Mutations in a minibinder against a Corallococcus glutathione binding-like protein

The target was a glutathione binding-like protein from Corallococcus: MGTGLSAQGTEDFDRLNQMLAFLNTTFFGAFSPLWYTLEHAELPEAEKQALRKLGARKVVSAHANLEALMRDTPWLLGDHRTLADAYFIGIARWTRYHDVLDRRDYPKLEGLFERMEEDPGVRFAHAIEKGEAPQGSGAFQGHLRLAEALRRLTA

The starting minibinder was: SDDDLDDLLKLIIALIDKGGKYAVKNGKDPKAVKKEVSRLKKIAIFLGAIAAKSGGSEEVVNQLIKLLTQFIQRVLMSDDDDPEISVIISPLPN

Predicted structure:
Amino acid sequence: MGTGLSAQGTEDFDRLNQMLAFLNTTFFGAFSPLWYTLEHAELPEAEKQALRKLGARKVVSAHANLEALMRDTPWLLGDHRTLADAYFIGIARWTRYHDVLDRRDYPKLEGLFERMEEDPGVRFAHAIEKGEAPQGSGAFQGHLRLAEALRRLTA
Amino acid sequence: SDDDLDDLLKLIIALIDKGGKYAVKNGKDPKAVKKEVSRLKKIAIFLGAIAAKSGGSEEVVNQLIKLLTQFIQRVLMSDDDDPEISVIISPLPN
Repeated sequence: MGTGLSAQGTEDFDRLNQMLAFLNTTFFGAFSPLWYTLEHAELPEAEKQALRKLGARKVVSAHANLEALMRDTPWLLGDHRTLADAYFIGIARWTRYHDVLDRRDYPKLEGLFERMEEDPGVRFAHAIEKGEAPQGSGAFQGHLRLAEALRRLTA
Repeated sequence: SDDDLDDLLKLIIALIDKGGKYAVKNGKDPKAVKKEVSRLKKIAIFLGAIAAKSGGSEEVVNQLIKLLTQFIQRVLMSDDDDPEISVIISPLPN
């Protein structure tokens, strides 16, 4: 019951929905200026630098907000993992890609990130991504490949 | 079950693709949409794999559907560029 990604009860469900909304809007959206610069390479360097500065400020602000919302607990919403923790790490890994934040300035989020990287589900998900990205050899390529990937990583 | 979750992720991925096609038809830059679709698919597969390995439940599946539906609406089908980006690349008029 408490080991999955689900929330139980009306209060916990509402808190999960609020956190998912934050992650889906403010946290995810903070990276938009950074993605924009990569998608518009033709922009003058001054504009690209301004967009990177904007994106860095938004990513820093979003992390500061999330750090403040997170209780002193192992997971975003308490003592149990939820879908919010999974979504967090799916987005938060972009900070390394864009090289815009030192997550050590956010010790609760850094600890959460490290705990999620040790999670068997996250390790499984990384293995699927690595197999598909480099060569496509046996990597996930749809619902059939996902089921096959699950079988490879056993029970 | 794993088959149910896999079928659901397939549906969600198809919805992401349809959202992308709609965004292009409504004038969004096809190259930007393609990259956003790719990022969304990676997140959907990532979350689905975590859910499947962690013993996904109907509640988790329903929340994943809701999350990705909201994302499609916000990122792929919403109207305007980020106004803060617009200020940088299109300075305030005269």

The structures, and the verdicts on whether each mutation strengthened, weakened or maintained binding, all came from computation rather than measurement.

The first step, I43L in the binder's second helix, was predicted to be highly advantageous. The isoleucine had rested against target Y87 and W94, whereas the leucine kept W94 and met F28 and G90. Elsewhere, binder L40 reached target F28, binder A32 met target H40, and binder D6 formed a salt bridge with target R152. Since isoleucine and leucine are the same size, the benefit probably came from shape, with the branch moved one carbon farther from the backbone. This variant became the parent.

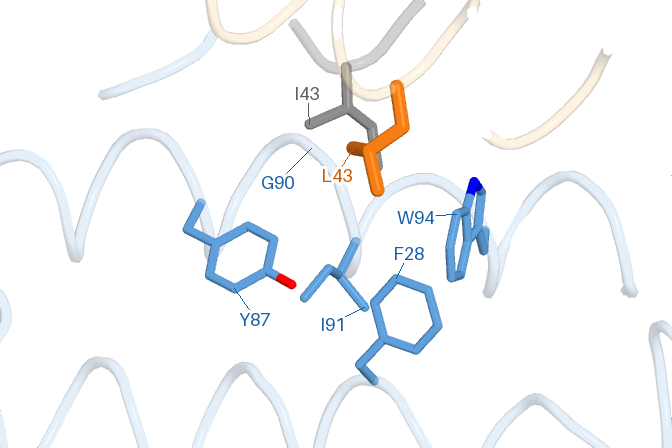
I43L, with the old side chain in gray, the new one in orange, and target F28, Y87, G90 and W94 in blue. Dashes in these pictures mark polar contacts in a single prediction; the text goes by what most predictions agree on, which may be fewer bonds.

R39V, one turn back along that helix, was expected to give a much weaker binder. The arginine had lain against target W35 and W94 while pairing its charge with target E39. Valine kept W35 and found F28, but gave up W94 and the salt bridge, and the binder shifted on the target. A short, neutral side chain apparently could not serve the tryptophans and the acid together. The parent kept R39.

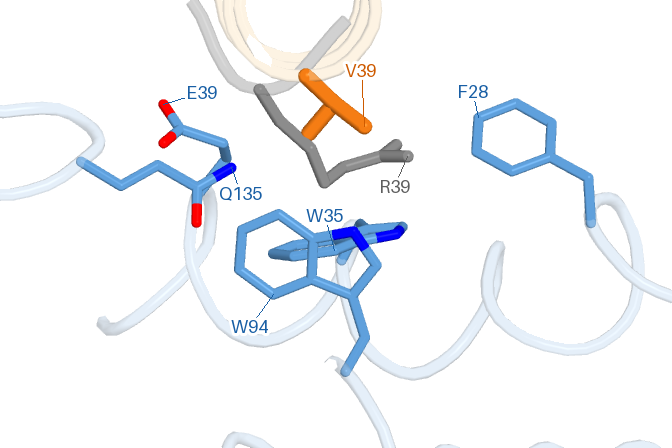
R39V beside target F28, W35, E39 and W94.

In the first helix, D6E was predicted to be tolerated, with no real change in binding. The aspartate's salt bridge to target R152 gave way to a contact between the longer glutamate and target A149. That ion pair seems to have been worth little, as is common for pairs exposed to water. The mutation was not carried forward.

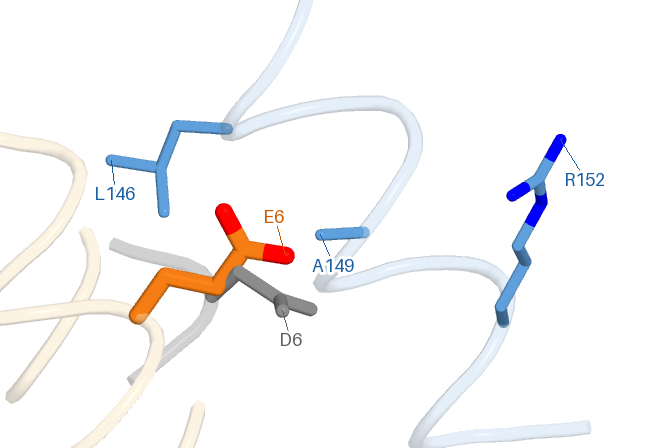
D6E near target L146, A149 and R152.

The next step, R39K+A52S in the second helix, was predicted to be severely damaging. Lysine preserved the contact with target W35 and the salt bridge to target E39, but no longer reached W94. Binder position 52 merely traded a glancing contact with target F140 for one with F124. The binder also moved, and its K35 lost a hydrogen bond to the backbone of target L38. Losing W94 may have mattered, but the effects of the mutations could not be separated, and neither was kept.

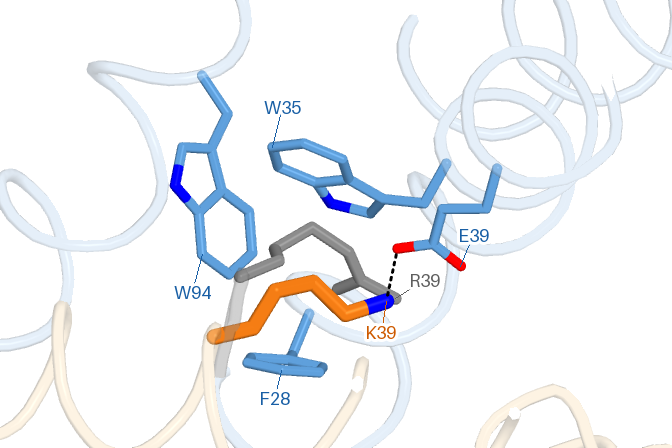
R39K with target F28, W35, E39 and W94.

With G48F, the design was expected to be a stronger binder. The glycine, in the second helix, had made no lasting contact with the target, and the phenylalanine only grazed target F140. Binder D2 picked up target A139, while the salt bridge from binder D6 to target R152 disappeared. These contacts hardly explained the gain, though replacing a flexible glycine may have steadied the helix. G48F joined I43L in the parent.

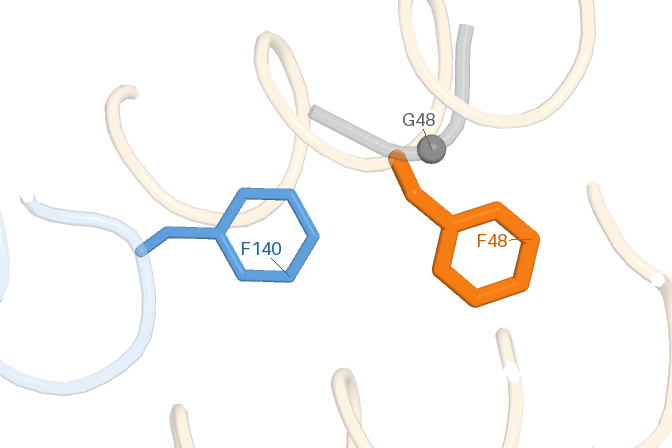
G48F and target F140.

R74S+E84S was predicted to be very damaging. In the third helix, binder R74 had leaned on target T25 and hydrogen-bonded to the backbone of N24. In the fourth, binder E84 had touched target L54 and formed a salt bridge with K58. Neither serine held a contact with the target, presumably being too short, and the binder changed position. Either loss, or both, could have been responsible. The parent stayed as it was.

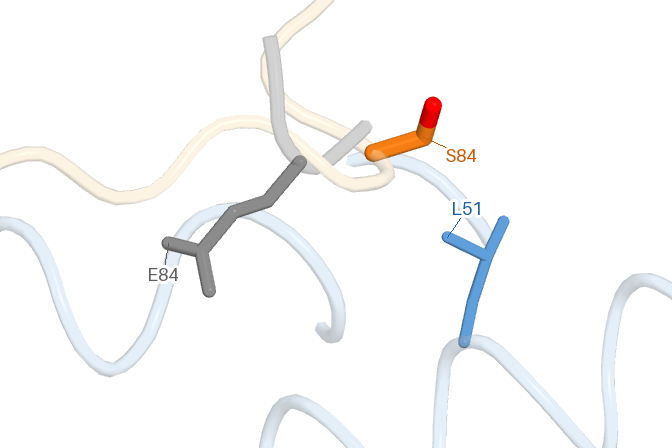
E84S near target L51, with the old binder laid onto the new pose.

A much weaker binder was expected from F46R. The phenylalanine had projected from the second helix into a pocket lined by target I89, G90, R93, A125, H126 and E129. With arginine there, the binder could not be placed reliably, so there were no new contacts to interpret. The likely trouble was exchanging a well-enclosed ring for a charge that is costly to bury, particularly near target R93. F46 was retained.

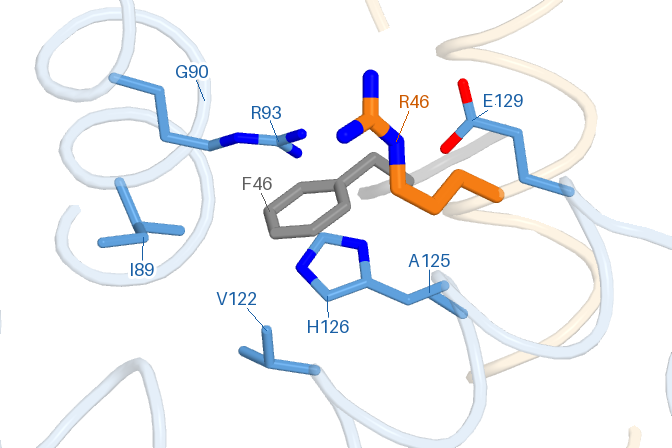
F46R with target I89, G90, R93, A125, H126 and E129.

D17F+L43V was predicted to be strongly damaging. In the first helix, binder D17 had no persistent partner on the target, and the phenylalanine reached target L146. At binder position 43, valine still touched target F28 and W94 but lost G90, and the binder settled differently. Valine, like the original isoleucine, branches next to the backbone and missed G90, which suggested that leucine fitted this spot better. D17F could also have contributed, however, and both mutations were dropped.

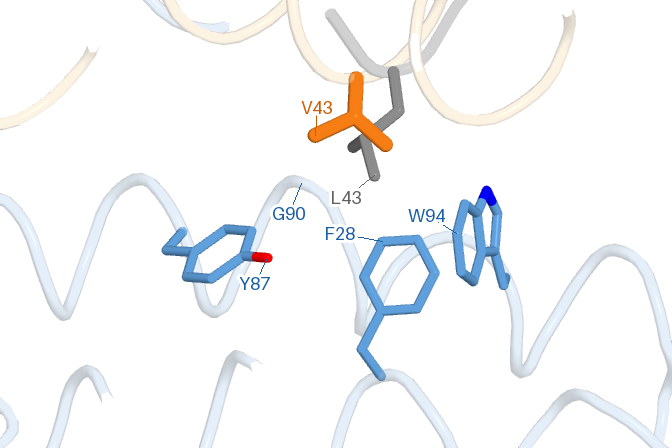
L43V among target F28, Y87, G90 and W94.

The third-helix pair L64Y+F71L was predicted to be advantageous. Tyrosine kept the old leucine's contact with target L83 and extended to Y87. Binder F71 had only brushed target N24 and Y87, whereas L71 sat properly against N24 and F28. As the binder shifted, the backbone of its L67 gained a hydrogen bond to target N24, its Q63 met target L83, and its L47 left target A86. A larger side chain at one point and a smaller one two turns on may have seated the helix better, although neither could be credited alone. Both entered the parent.

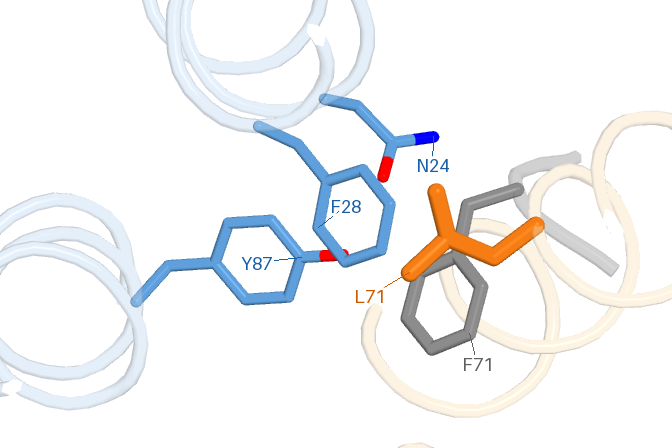
F71L beside target N24, F28 and Y87.

K10W+D29H left predicted binding about where it was. Binder K10, in the first helix, had not engaged the target, and the tryptophan lay against target R145. In the following loop, position 29 skimmed target E39 and H40 as aspartate, and H40 and E42 as histidine. Extra contact at the rim seemed to buy little, and the pair was not adopted.

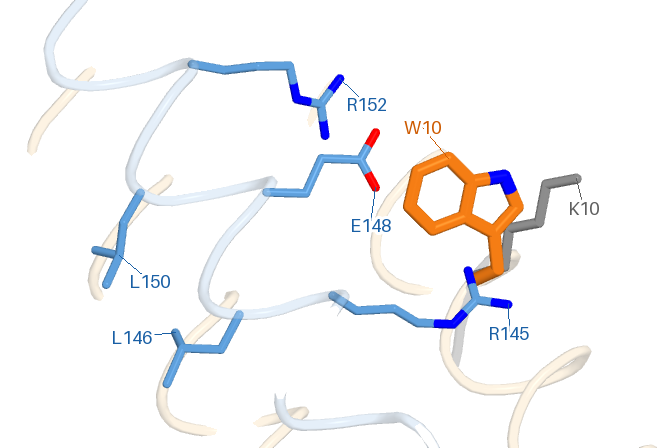
K10W near target R145, L146, E148 and R152.

L71V was predicted to be tolerated, without advantage. The valine stayed against target F28 but lost N24, while binder R74 slipped off target T25 and binder V75 off target F28. This position appeared able to take a smaller aliphatic side chain despite the thinner packing. The parent kept leucine.

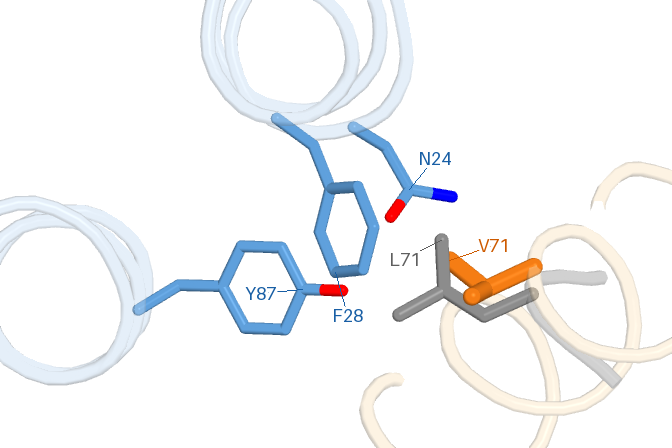
L71V with target N24, F28 and Y87.

The F46S variant was expected to be a far weaker binder. It removed the ring that had spanned the pocket from target I89, G90 and R93 to A125, H126 and E129, and no trustworthy arrangement of the complex emerged. Because serine is small and uncharged, this suggested that losing the ring was harmful even without the charge that arginine had brought. The mutation was discarded.

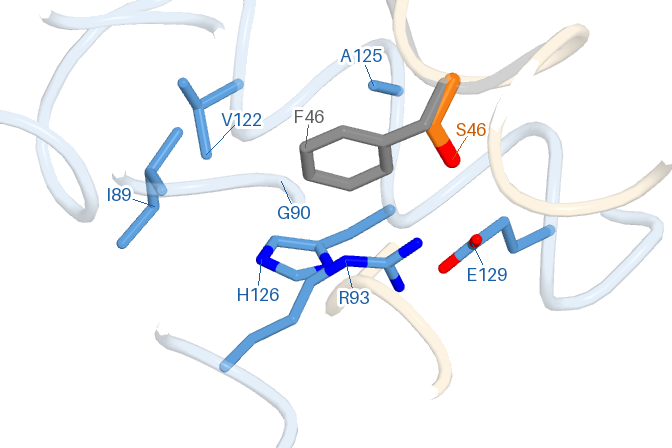
F46S, with the variant laid onto the earlier design's pose, among target I89, G90, R93, A125 and H126.

F46Y was predicted to be neutral. Tyrosine occupied the same pocket as phenylalanine, touching target I89, G90, R93, A125 and H126. It lost the contact with E129 and added a hydrogen bond to H126. The aromatic ring thus looked like the essential feature, with the new bond perhaps only repaying the cost of taking a hydroxyl out of water. Phenylalanine remained in the parent.

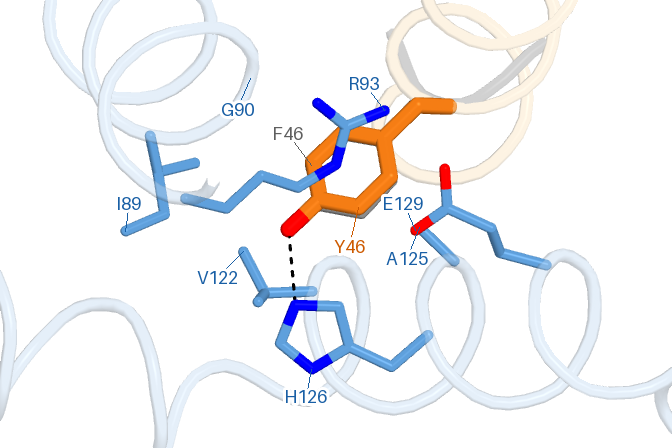
F46Y with target I89, G90, R93, A125, H126 and E129.

The combination R39K+F46Y was predicted to be tolerated, about level with the parent. Tyrosine again hydrogen-bonded to target H126, and lysine this time reproduced the arginine's contacts with target W35, W94 and E39. Lysine therefore seemed an adequate substitute when it reached W94. The damage predicted for R39K+A52S might have come from the serine, or from how lysine sat in that earlier design. The parent was unchanged.

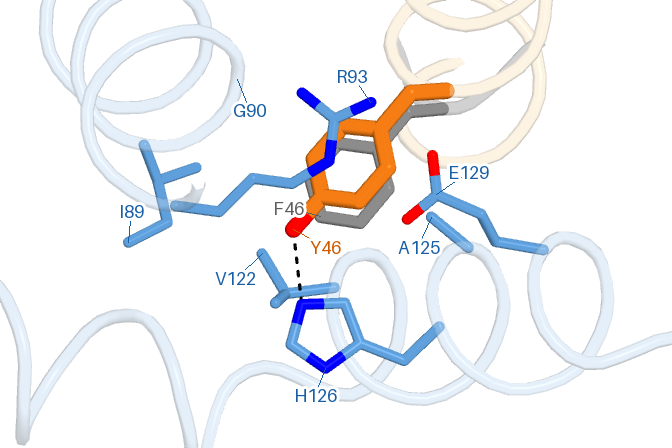
F46Y, from R39K+F46Y, among target I89, G90, R93, A125 and H126.

For R39K+F46R, the expectation was a much weaker binder. The modelled complex was too uncertain to say what became of the contacts around target W35, W94 and E39, or of those in the pocket that had held binder F46. Since F46R alone had been similarly damaging, and R39K had been tolerated alongside tyrosine, arginine at position 46 was the probable cause. Neither mutation went forward.

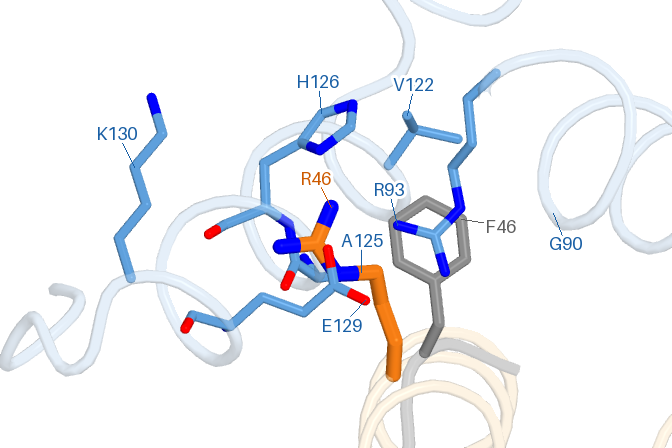
F46R, with the variant laid onto the earlier design's pose, near target G90, R93, A125, H126 and E129.

Q63K, in the third helix, was predicted to make no appreciable difference. Lysine kept the glutamine's contact with target L83 and added T3, while the salt bridge between binder D82 and target K58 was lost. These changes may have been minor or may have cancelled out, and the mutation was not kept.

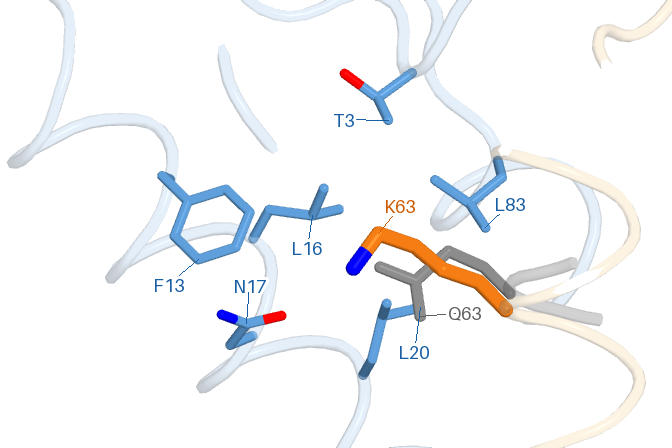
Q63K near target T3, F13, L16, L20 and L83.

The best design overall carried I43L+G48F+L64Y+F71L and was expected to be a far stronger binder than the start, with a confidently modelled interface. Its sequence was: SDDDLDDLLKLIIALIDKGGKYAVKNGKDPKAVKKEVSRLKKLAIFLFAIAAKSGGSEEVVNQYIKLLTQLIQRVLMSDDDDPEISVIISPLPN

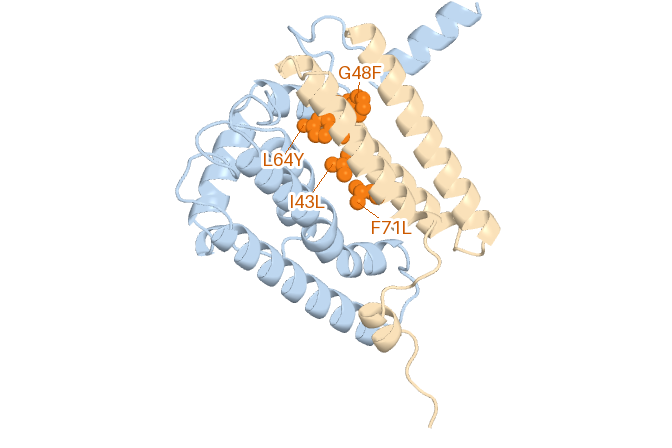
The whole final complex, with the target in pale blue, the binder in pale orange and the side chains of I43L+G48F+L64Y+F71L as orange spheres.

Taken together, the predictions favored a binder anchored by its second helix. Position 46 needed an aromatic ring, phenylalanine or tyrosine, in the pocket around target G90, R93, A125 and H126. Position 43 did best with leucine, which reached target G90. Position 39 called for a long, positive side chain that could lie against target W35 and W94 and pair with E39, with arginine the safer choice and lysine acceptable in one setting. Phenylalanine was preferred to glycine at position 48, possibly for the sake of the helix itself.

On the third helix, the predictions favored tyrosine at 64, against target L83 and Y87, together with leucine or valine at 71, against target F28. They also favored keeping binder R74 and E84, which reached target N24 and K58 respectively, over shortening both to serine. The substitutions at binder positions 6, 10, 29 and 63 offered no predicted gain. The changes to avoid were arginine or serine at 46, a short hydrophobic residue such as valine at 39, and isoleucine, and probably valine, at 43.